# Side-chain requirements for an antibody against a DUF6314 protein

The binding site on the DUF6314 domain-containing protein of Limosilactobacillus fermentum posed a problem of mixed chemistry. Its strands exposed methionine, leucine and aromatic side chains, while acidic and basic groups lay close by. A binder had to cover the nonpolar surface without stripping water from charges it could not compensate.

Target sequence: MKLYDYFLGDWQLTGTSRILTGHATTMHGTWRFSPLSPDSLLLTENGEMIMGKTAAPLSFWREYRYQFAGDRVLVYFHDQPSGNYELYQAYRLDENGHLLVPDNTYLCALDTYDARFELDNAHFAQHTWVNGPQKDYRLDKELQRI

Starting antibody Fv: VH: QVQLQESGPGLVKPSETLSLTCTVSGFSVNRNYWHWVRQAPGKGLEWLGVIIKETLRYYNTPFTSRLTISVDTSKNQFSLKLSSVTAADTAVYYCARALDDALDHWGQGTLVTVSS VL: EIVLTQSPDFQSVTPKEKVTITCRASQSPGTTLHWYQQKPDQSPKLLIKHATTLESGIPSRFSGSGSGTDFTLTINSLEAEDAATYYCQQGLFLWVTFGQGTKLEIK

Modelled complex:
């Protein structure tokens, strides 16, 4: 499996964020992987987060650079003027070709971000655990190829 | 220790873009939660949005089409741009830091007046 | 969006009195409920975080309580310097809202 070719293109996002006490949001949007170089893709995520039935949604977006090297994916923050991009997380494909398992966690302030991917043919999941003194969030994203 | 200071023009003409910078000292702008909040004269606090690193941005719904929040790690700064301003955008603008979800450090605020 | 409604909007108080200010949320923010003090022409200052935790350097006469959708800021034995506007704030999932504020004045 060439991971570059696997991710390339457009994916429909659905997902949830939940905390231990039962509060949850739902989200929907898109992930778009577009070519940056022969071995890297720009991820652009656009979405809306909804809390409750009647609340107005909160818009969000983000970008990452995905660099591919064999069975590894290195995910960098995109907006670096110096061209020395900061690593968010690096992932390695497992022996069965179904999981991208992180090498490291990412620390933001007091919160640790730890993500992994579960890959299928035209669908993948990204599961992120955000853990800190006041946070224990589970972010569960499902991506369906469009 | 951690200090935040807003800077930018105090007067902006209607229909132009309001542009402010928050300079962070004593702490890295990278790997933190950075907020903009404003307060119209005699009114309450209004959250504008947050940036997490250089990547994730949440903008409060009324501002989604006009607001840009960005980070410049080389200068240890983060910025606010609000386009197409009107008199309703006259306010004191604060930058703030959160370690989690409480805003534990605030800048001193800067008044921006929108006037012809 | 979680809407926060404070009560009262305004209160004139006598020094050394016990003062309570309430914050009601349209749905529970969990523990992500914080209190700020803002004196005239000053930035807001964090007093209480996560409903009950006193911020470092804040006098012990301030306390926070509540859970679910109902939260209270208490000032035991009010000092003259406590004349200010007080705000509650929630930030569940980084989605921030503020209460409308409660102004305390000294009689």
């Amino acid at each position: 499996m060439k991971l570059y070719d696997y991710f390339l293109g457009d994916w429909q996002l659905t997902g949830t964020s939940r905390i231990l006490t039962g509060h949850a949001t739902t989200m929907h949007g898109t992930w778009r992987f577009s070519p940056l170089s022969p071995d890297s893709l720009l991820l652009t995520e656009n979405g809306e987060m909804i809390m409750g039935k009647t609340a107005a949604p909160l818009s969000f977006w983000r970008e990452y650079r995905y660099q591919f090297a064999g069975d590894r994916v290195l995910v960098y923050f995109h907006d670096q003027p110096s061209g020395n991009y900061e690593l968010y997380q690096a992932y390695r494909l497992d022996e069965n070709g179904h999981l991208l398992v992180p090498d490291n966690t990412y620390l933001c302030a007091l919160d640790t971000y730890d993500a992994r991917f579960e890959l299928d043919n035209a669908h993948f999941a990204q599961h992120t655990w955000v853990n800190g003194p006041q946070k224990d969030y589970r972010l569960d994203k499902e991506l369906q190829r469009i | 220790q951690v200090q935040l200071q807003e800077s930018g023009p105090g007067l902006v003409k209607p229909s132009e873009t309001l542009s402010l910078t928050c300079t962070v000292s004593g702490f890295s702008v990278n790997r933190n939660y950075w907020h903009w909040v404003r307060q119209a004269p005699g009114k309450g606090l209004e959250w504008l949005g947050v940036i997490i690193k250089e990547t994730l941005r949440y903008y409060n719904t009324p501002f989604t089409s006009r607001l840009t929040i960005s980070v410049d790690t080389s200068k240890n700064q983060f910025s606010l741009k609000l386009s197409s301003v009107t008199a309703a955008d006259t306010a004191v603008y604060y930058c703030a830091r959160a370690l989690d979800d409480a805003l534990d450090h605030w800048g001193q605020g800067t008044l921006v007046t929108v006037s012809s | 969006e979680i809407v926060l409604t404070q009560s009262p909007d305004f209160q004139s108080v006598t020094p050394k009195e016990k003062v309570t200010i309430t914050c009601r949320a349209s749905q529970s923010p969990g523990t992500t409920l914080h209190w700020y003090q803002q004196k005239p022409d000053q930035s807001p200052k964090l007093l209480i975080k996560h409903a009950t935790t006193l911020e470092s350097g804040i006098p012990s006469r301030f306390s926070g309580s509540g859970s679910g959708t109902d939260f209270t800021l208490t000032i035991n034995s009010l000092e003259a310097e406590d004349a200010a506007t007080y705000y509650c704030q929630q930030g569940l999932f980084l989605w921030v809202t503020f209460g409308q504020g409660t102004k305390l004045e000294i009689k």

Binder residues are labelled VH or VL, and residues without a chain label belong to the target. Numbering runs sequentially along each chain and follows no antibody scheme. Each step applied one or more swaps to the reference, the best design up to that point. All structures, and every gain, loss or absence of change described here, were estimated by computation rather than measured.

## 1. VL Pro29Ile/Trp95Leu

The VL Pro29Ile/Trp95Leu variant came out behind the starting design in the prediction. VL Pro29 had made no persistent contact with the target, whereas VL Trp95, in CDR-L3, had covered a nonpolar patch formed by Met49, Met51, Pro57 and Leu58. The variant could not be placed reliably on the target. Leucine may have covered too little of the patch, or the loss of proline may have loosened CDR-L1.

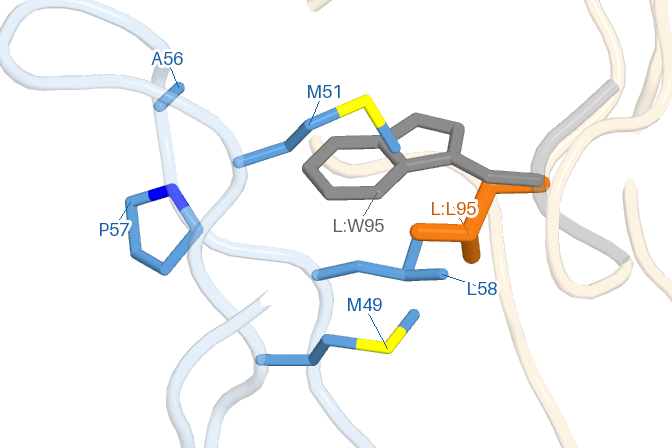
VL Trp95Leu is overlaid on the earlier pose, with the old side chain in gray, the new one in orange and target Met49, Met51, Pro57 and Leu58 in blue. The close-ups each come from a single predicted structure, whose polar contacts are dashed; the description keeps to bonds found in a majority of the models.

## 2. VH Ala98Ser

The calculation disfavored VH Ala98Ser. This CDR-H3 alanine had only grazed target Ala109, and the serine variant gave no dependable binding geometry. So marginal a contact did not explain the loss, although a hydroxyl might have disturbed the loop's own packing.

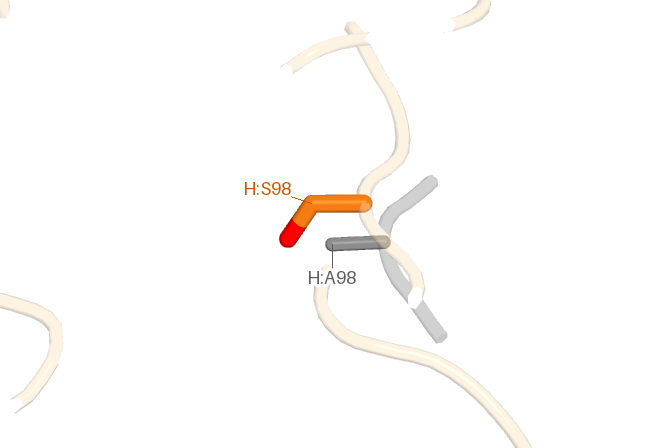
The VH Ala98Ser swap is shown with no target residue near enough to be drawn.

## 3. VH Tyr33Gly and VL Phe93Leu

With VH Tyr33Gly and VL Phe93Leu, the modelled interface deteriorated. VH Tyr33 had rested against Cys108, Ala109 and Asp111 and formed hydrogen bonds to Asp111 and Tyr113. VL Phe93 had lain across a broad strand surface that included Ile19, His23, Met49 and Tyr137. The variant's position was uncertain. Removing both rings probably sacrificed close packing as well as the tyrosine's polar bonds, but the cost could not be divided between the swaps.

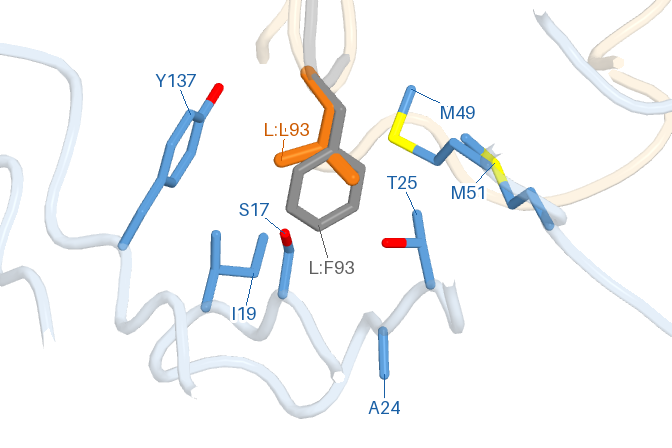
VL Phe93Leu is superimposed on the earlier pose beside target Ser17, Ile19, Thr25, Met49, Met51 and Tyr137.

## 4. VH Asn30Arg/Leu56Asn

VH Asn30Arg/Leu56Asn came out far ahead in the prediction and replaced the starting design as the reference. In CDR-H1, the hydrogen bond from VH Asn30 to Glu86 gave way to a salt bridge, with the arginine also lying against that glutamate. In CDR-H2, VH Asn56 kept the leucine's contact with Arg62 and added a hydrogen bond to Tyr64.

Elsewhere, VH Lys53 gained contacts with Tyr88 and Tyr113, while VH Glu54 lost touch with Asp79 and VL Gln27 with Met51. Placing a positive charge beside an acidic loop was a plausible source of the gain, though neither swap was tested alone.

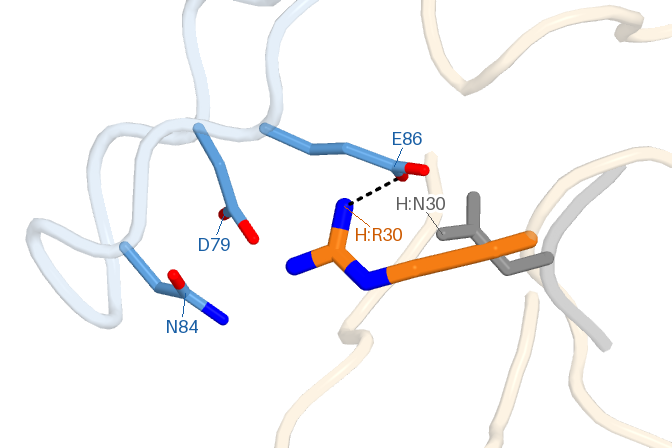
VH Asn30Arg is shown with target Asp79, Asn84 and Glu86.

## 5. VH Asn32Phe

The VH Asn32Phe variant was expected to be a weaker binder than the new reference. The asparagine had only brushed Cys108 and Ala109. Phenylalanine settled against Ala109, but neighbouring VH Arg31 lost its salt bridge to Glu86. The bulky ring may have shifted CDR-H1, trading a charge pair for a modest nonpolar contact.

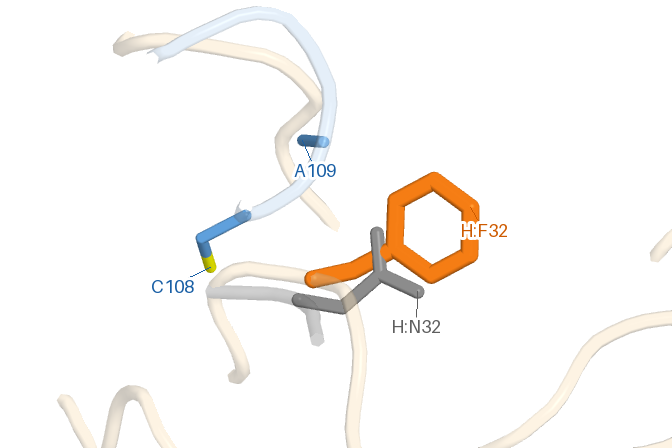
VH Asn32Phe appears beside target Cys108 and Ala109.

## 6. VH Arg31Phe/Asn56Tyr and VL Trp95Val

Combining VH Arg31Phe/Asn56Tyr with VL Trp95Val was strongly disfavored by the calculation. In the reference, VH Arg31 paired with Glu86, leaned on Tyr106 and bonded to the backbone of Leu107 and Ala109. VH Asn56 bonded to Tyr64, and VL Trp95 spanned the patch around Met49 and Leu58. No trustworthy complex emerged for the variant. The lost charge, the extra bulk near Arg62 and the much smaller valine could each have contributed.

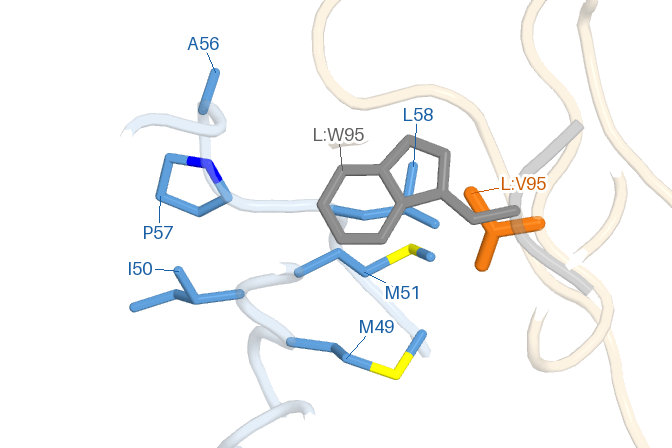
VL Trp95Val is drawn with target Met49, Ile50, Met51, Ala56, Pro57 and Leu58.

## 7. VH Lys53Ala

The modelled interface improved with VH Lys53Ala, and the swap was carried forward. The lysine had reached among Phe77, Tyr88, Tyr106, Cys108 and Tyr113, forming a hydrogen bond to Tyr88. Alanine touched only Phe77 and Tyr106. Burying a charge in this largely aromatic recess may have cost more than the contacts repaid.

CDR-H3 also adjusted. VH Asp101 gained a salt bridge to Lys135, and VH Asp100 met Gln134 while approaching the like charge of Asp111.

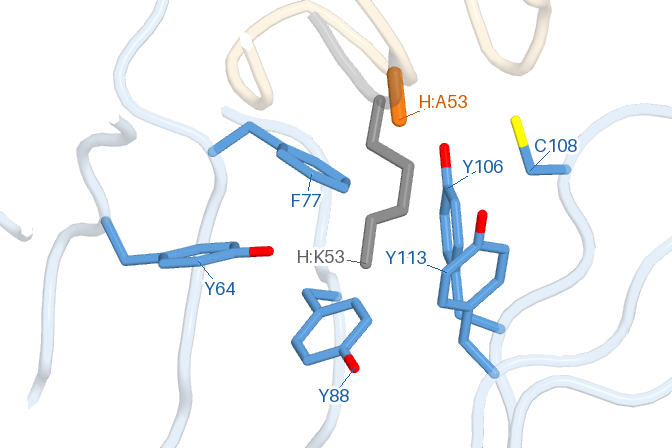
VH Lys53Ala is shown among target Tyr64, Phe77, Tyr88, Tyr106, Cys108 and Tyr113.

## 8. VH Glu54Ile/Asn56Leu and VL Leu94Asp

The calculation favored VH Glu54Ile/Asn56Leu with VL Leu94Asp, and this variant became the reference. VH Glu54 had sat near the similarly charged Glu86, whereas isoleucine lay against Phe77 and Asp79. VH position 56 returned to its original leucine and still touched Arg62. VL Leu94 had scarcely reached the target, but aspartate formed a salt bridge with Lys135 and a hydrogen bond with Tyr137.

VH Arg30 also gained a salt bridge to Asp79, although VL Phe93 lost its Met51 contact and its backbone bond to Tyr137. Better charge matching on both chains was a reasonable interpretation of the joint result.

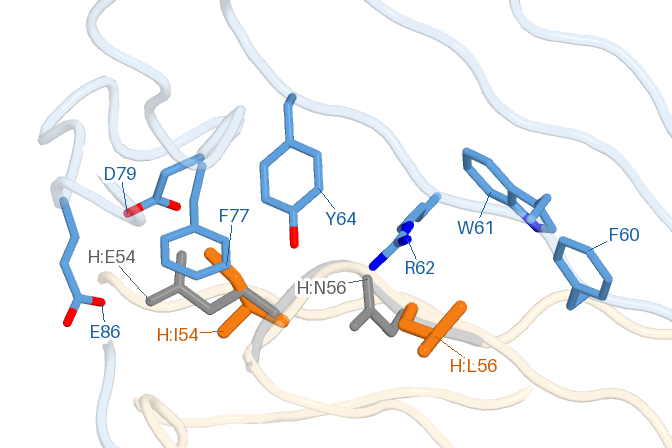
VH Glu54Ile/Asn56Leu is shown with target Phe60, Arg62, Tyr64, Phe77, Asp79 and Glu86.

## 9. VH Arg31Ala/Tyr58Leu and VL Leu92Ile

VH Arg31Ala/Tyr58Leu with VL Leu92Ile came out about level in the prediction and was not retained. VH Ala31 preserved the backbone bond to Ala109 but gave up the arginine's other interactions, including the Glu86 salt bridge. VH Leu58 kept Leu58 and Phe60 of the target within reach but lost Met49, and VL Ile92 touched Ile19 and His23 as leucine had. The lost interactions were either dispensable or offset by new ones, such as a hydrogen bond from VH Tyr33 to Lys135.

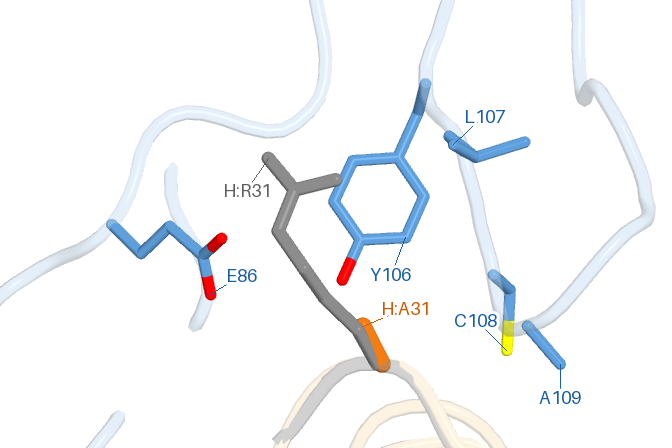
VH Arg31Ala is drawn alongside target Glu86, Tyr106, Leu107, Cys108 and Ala109.

## 10. VH Tyr33Lys/Ile54Leu and VL Trp95Leu

Under VH Tyr33Lys/Ile54Leu and VL Trp95Leu, the modelled interface deteriorated sharply. VH Lys33 formed a salt bridge to Asp111, but it lacked the tyrosine's bond to Tyr113 and brought positive charge close to Lys135. VH Leu54 kept the isoleucine's partners, while VL Leu95 no longer reached Ile50 or Pro57. The aromatic replacements were therefore the likelier causes, consistent with the earlier losses in variants altered at those positions.

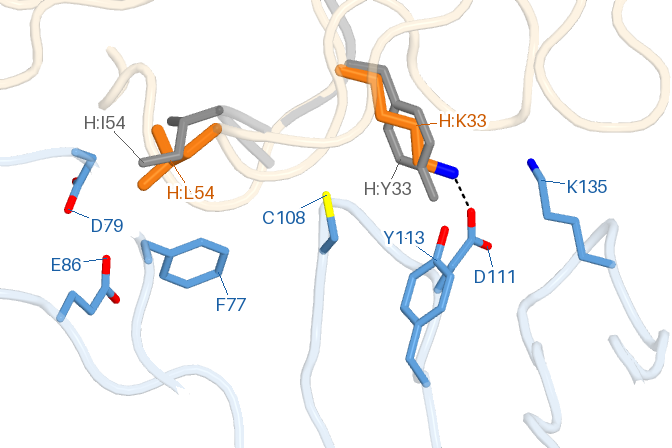
VH Tyr33Lys/Ile54Leu appears with target Phe77, Asp79, Cys108, Asp111, Tyr113 and Lys135.

## 11. VH Leu56Gln/Tyr59Leu

The prediction was essentially unchanged by VH Leu56Gln/Tyr59Leu, so the reference stood. VH Gln56 lay against Arg62 just as leucine had. VH Leu59 lost the tyrosine's packing and hydrogen bond with Trp61 but kept the main-chain bond to Ser59, and VH Tyr33 again bonded to Lys135. Along this strand, backbone pairing may have mattered more than either side chain.

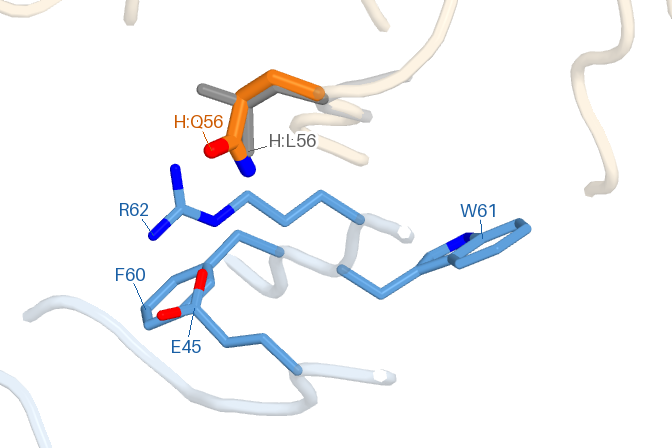
VH Leu56Gln is shown near target Glu45, Phe60, Trp61 and Arg62.

## 12. VH Ala53Trp

VH Ala53Trp was expected to be a much weaker binder than the reference. Tryptophan retained the contacts with Phe77 and Tyr106 and extended to Cys108 and Tyr113. However, VH Tyr33 lost its packing against Asp111 and Lys135, and VL Thr31 lost a hydrogen bond to Gln134. Since both lysine and tryptophan trailed alanine, crowding offered a more general explanation for this position than charge alone.

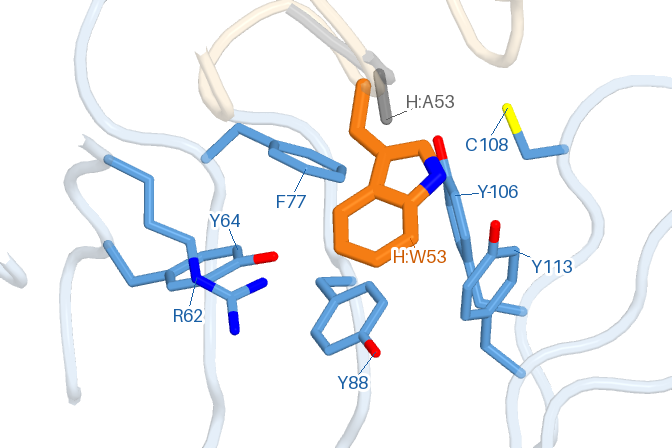
VH Ala53Trp is drawn among target Tyr64, Phe77, Tyr88, Tyr106, Cys108 and Tyr113.

## 13. VH Leu56Thr/Tyr58Val

The VH Leu56Thr/Tyr58Val pair fell behind in the prediction. VH Thr56 still met Arg62, but VH Val58 reached only target Leu58, relinquishing Met49 and Phe60. Contacts from VH Thr55 to Arg62 and from VL Trp95 to Pro57 also disappeared. Leucine at VH position 58 had kept Phe60 in the neutral variant of step 9, which suggested that valine was too short, although a cost from threonine could not be excluded.

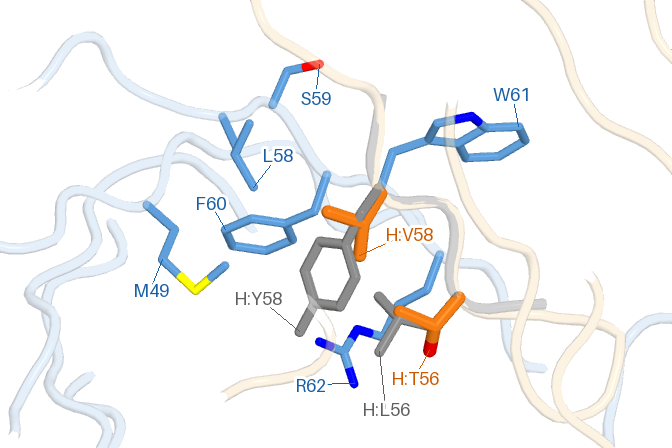
VH Leu56Thr/Tyr58Val is shown with target Met49, Leu58, Phe60 and Arg62.

## 14. VH Asp101Ser

The calculation neither favored nor disfavored VH Asp101Ser, and the reference was kept. Serine made no lasting target contact in place of the salt bridge to Lys135, and VL Asp94 lost its bond to Tyr137. VH Tyr33 exchanged its packing against Lys135 for a hydrogen bond. With VL Asp94 also available to pair with that lysine, the CDR-H3 charge may have been redundant.

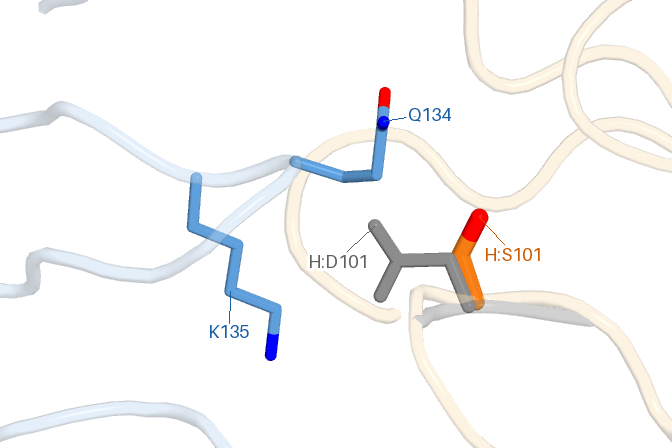
VH Asp101Ser appears beside target Gln134 and Lys135.

## The resulting design and the preferences of the site

The best design was the reference established in step 8, carrying VH Asn30Arg/Lys53Ala/Glu54Ile and VL Leu94Asp. It came out far ahead of the start in the prediction, and its interface was modelled with confidence.

Final sequence: VH: QVQLQESGPGLVKPSETLSLTCTVSGFSVRRNYWHWVRQAPGKGLEWLGVIIAITLRYYNTPFTSRLTISVDTSKNQFSLKLSSVTAADTAVYYCARALDDALDHWGQGTLVTVSS VL: EIVLTQSPDFQSVTPKEKVTITCRASQSPGTTLHWYQQKPDQSPKLLIKHATTLESGIPSRFSGSGSGTDFTLTINSLEAEDAATYYCQQGLFDWVTFGQGTKLEIK

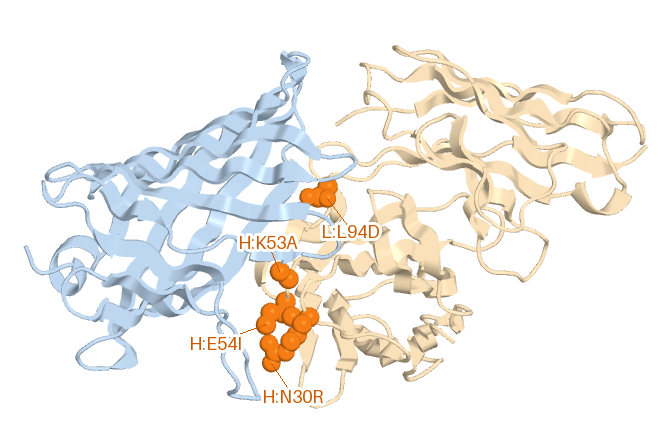
The whole final complex is shown with the target in pale blue, the binder in pale orange and side chains that differ from the start as orange spheres.

The predictions favored keeping large aromatic residues at the main contact surfaces: VH Tyr33 beside Asp111 and Tyr113, VL Phe93 across the strands around Ile19, and VL Trp95 over Met49, Met51 and Leu58. Every variant that replaced one fell behind, though always alongside other swaps. Combined swaps likewise supported complementary charges, with VH Arg30 facing Asp79 and Glu86 and VL Asp94 facing Lys135, and a nonpolar residue in place of an acid at VH position 54.

The clearest isolated preference was for a small side chain at VH position 53. VH position 58 appeared to need enough length to reach Phe60, whereas VH positions 31, 56, 59 and 101 tolerated at least some substitution. The calculations argued against bulk at VH positions 32 and 53, serine at VH position 98 and, more tentatively, an acid beside Glu86 or a base beside Lys135.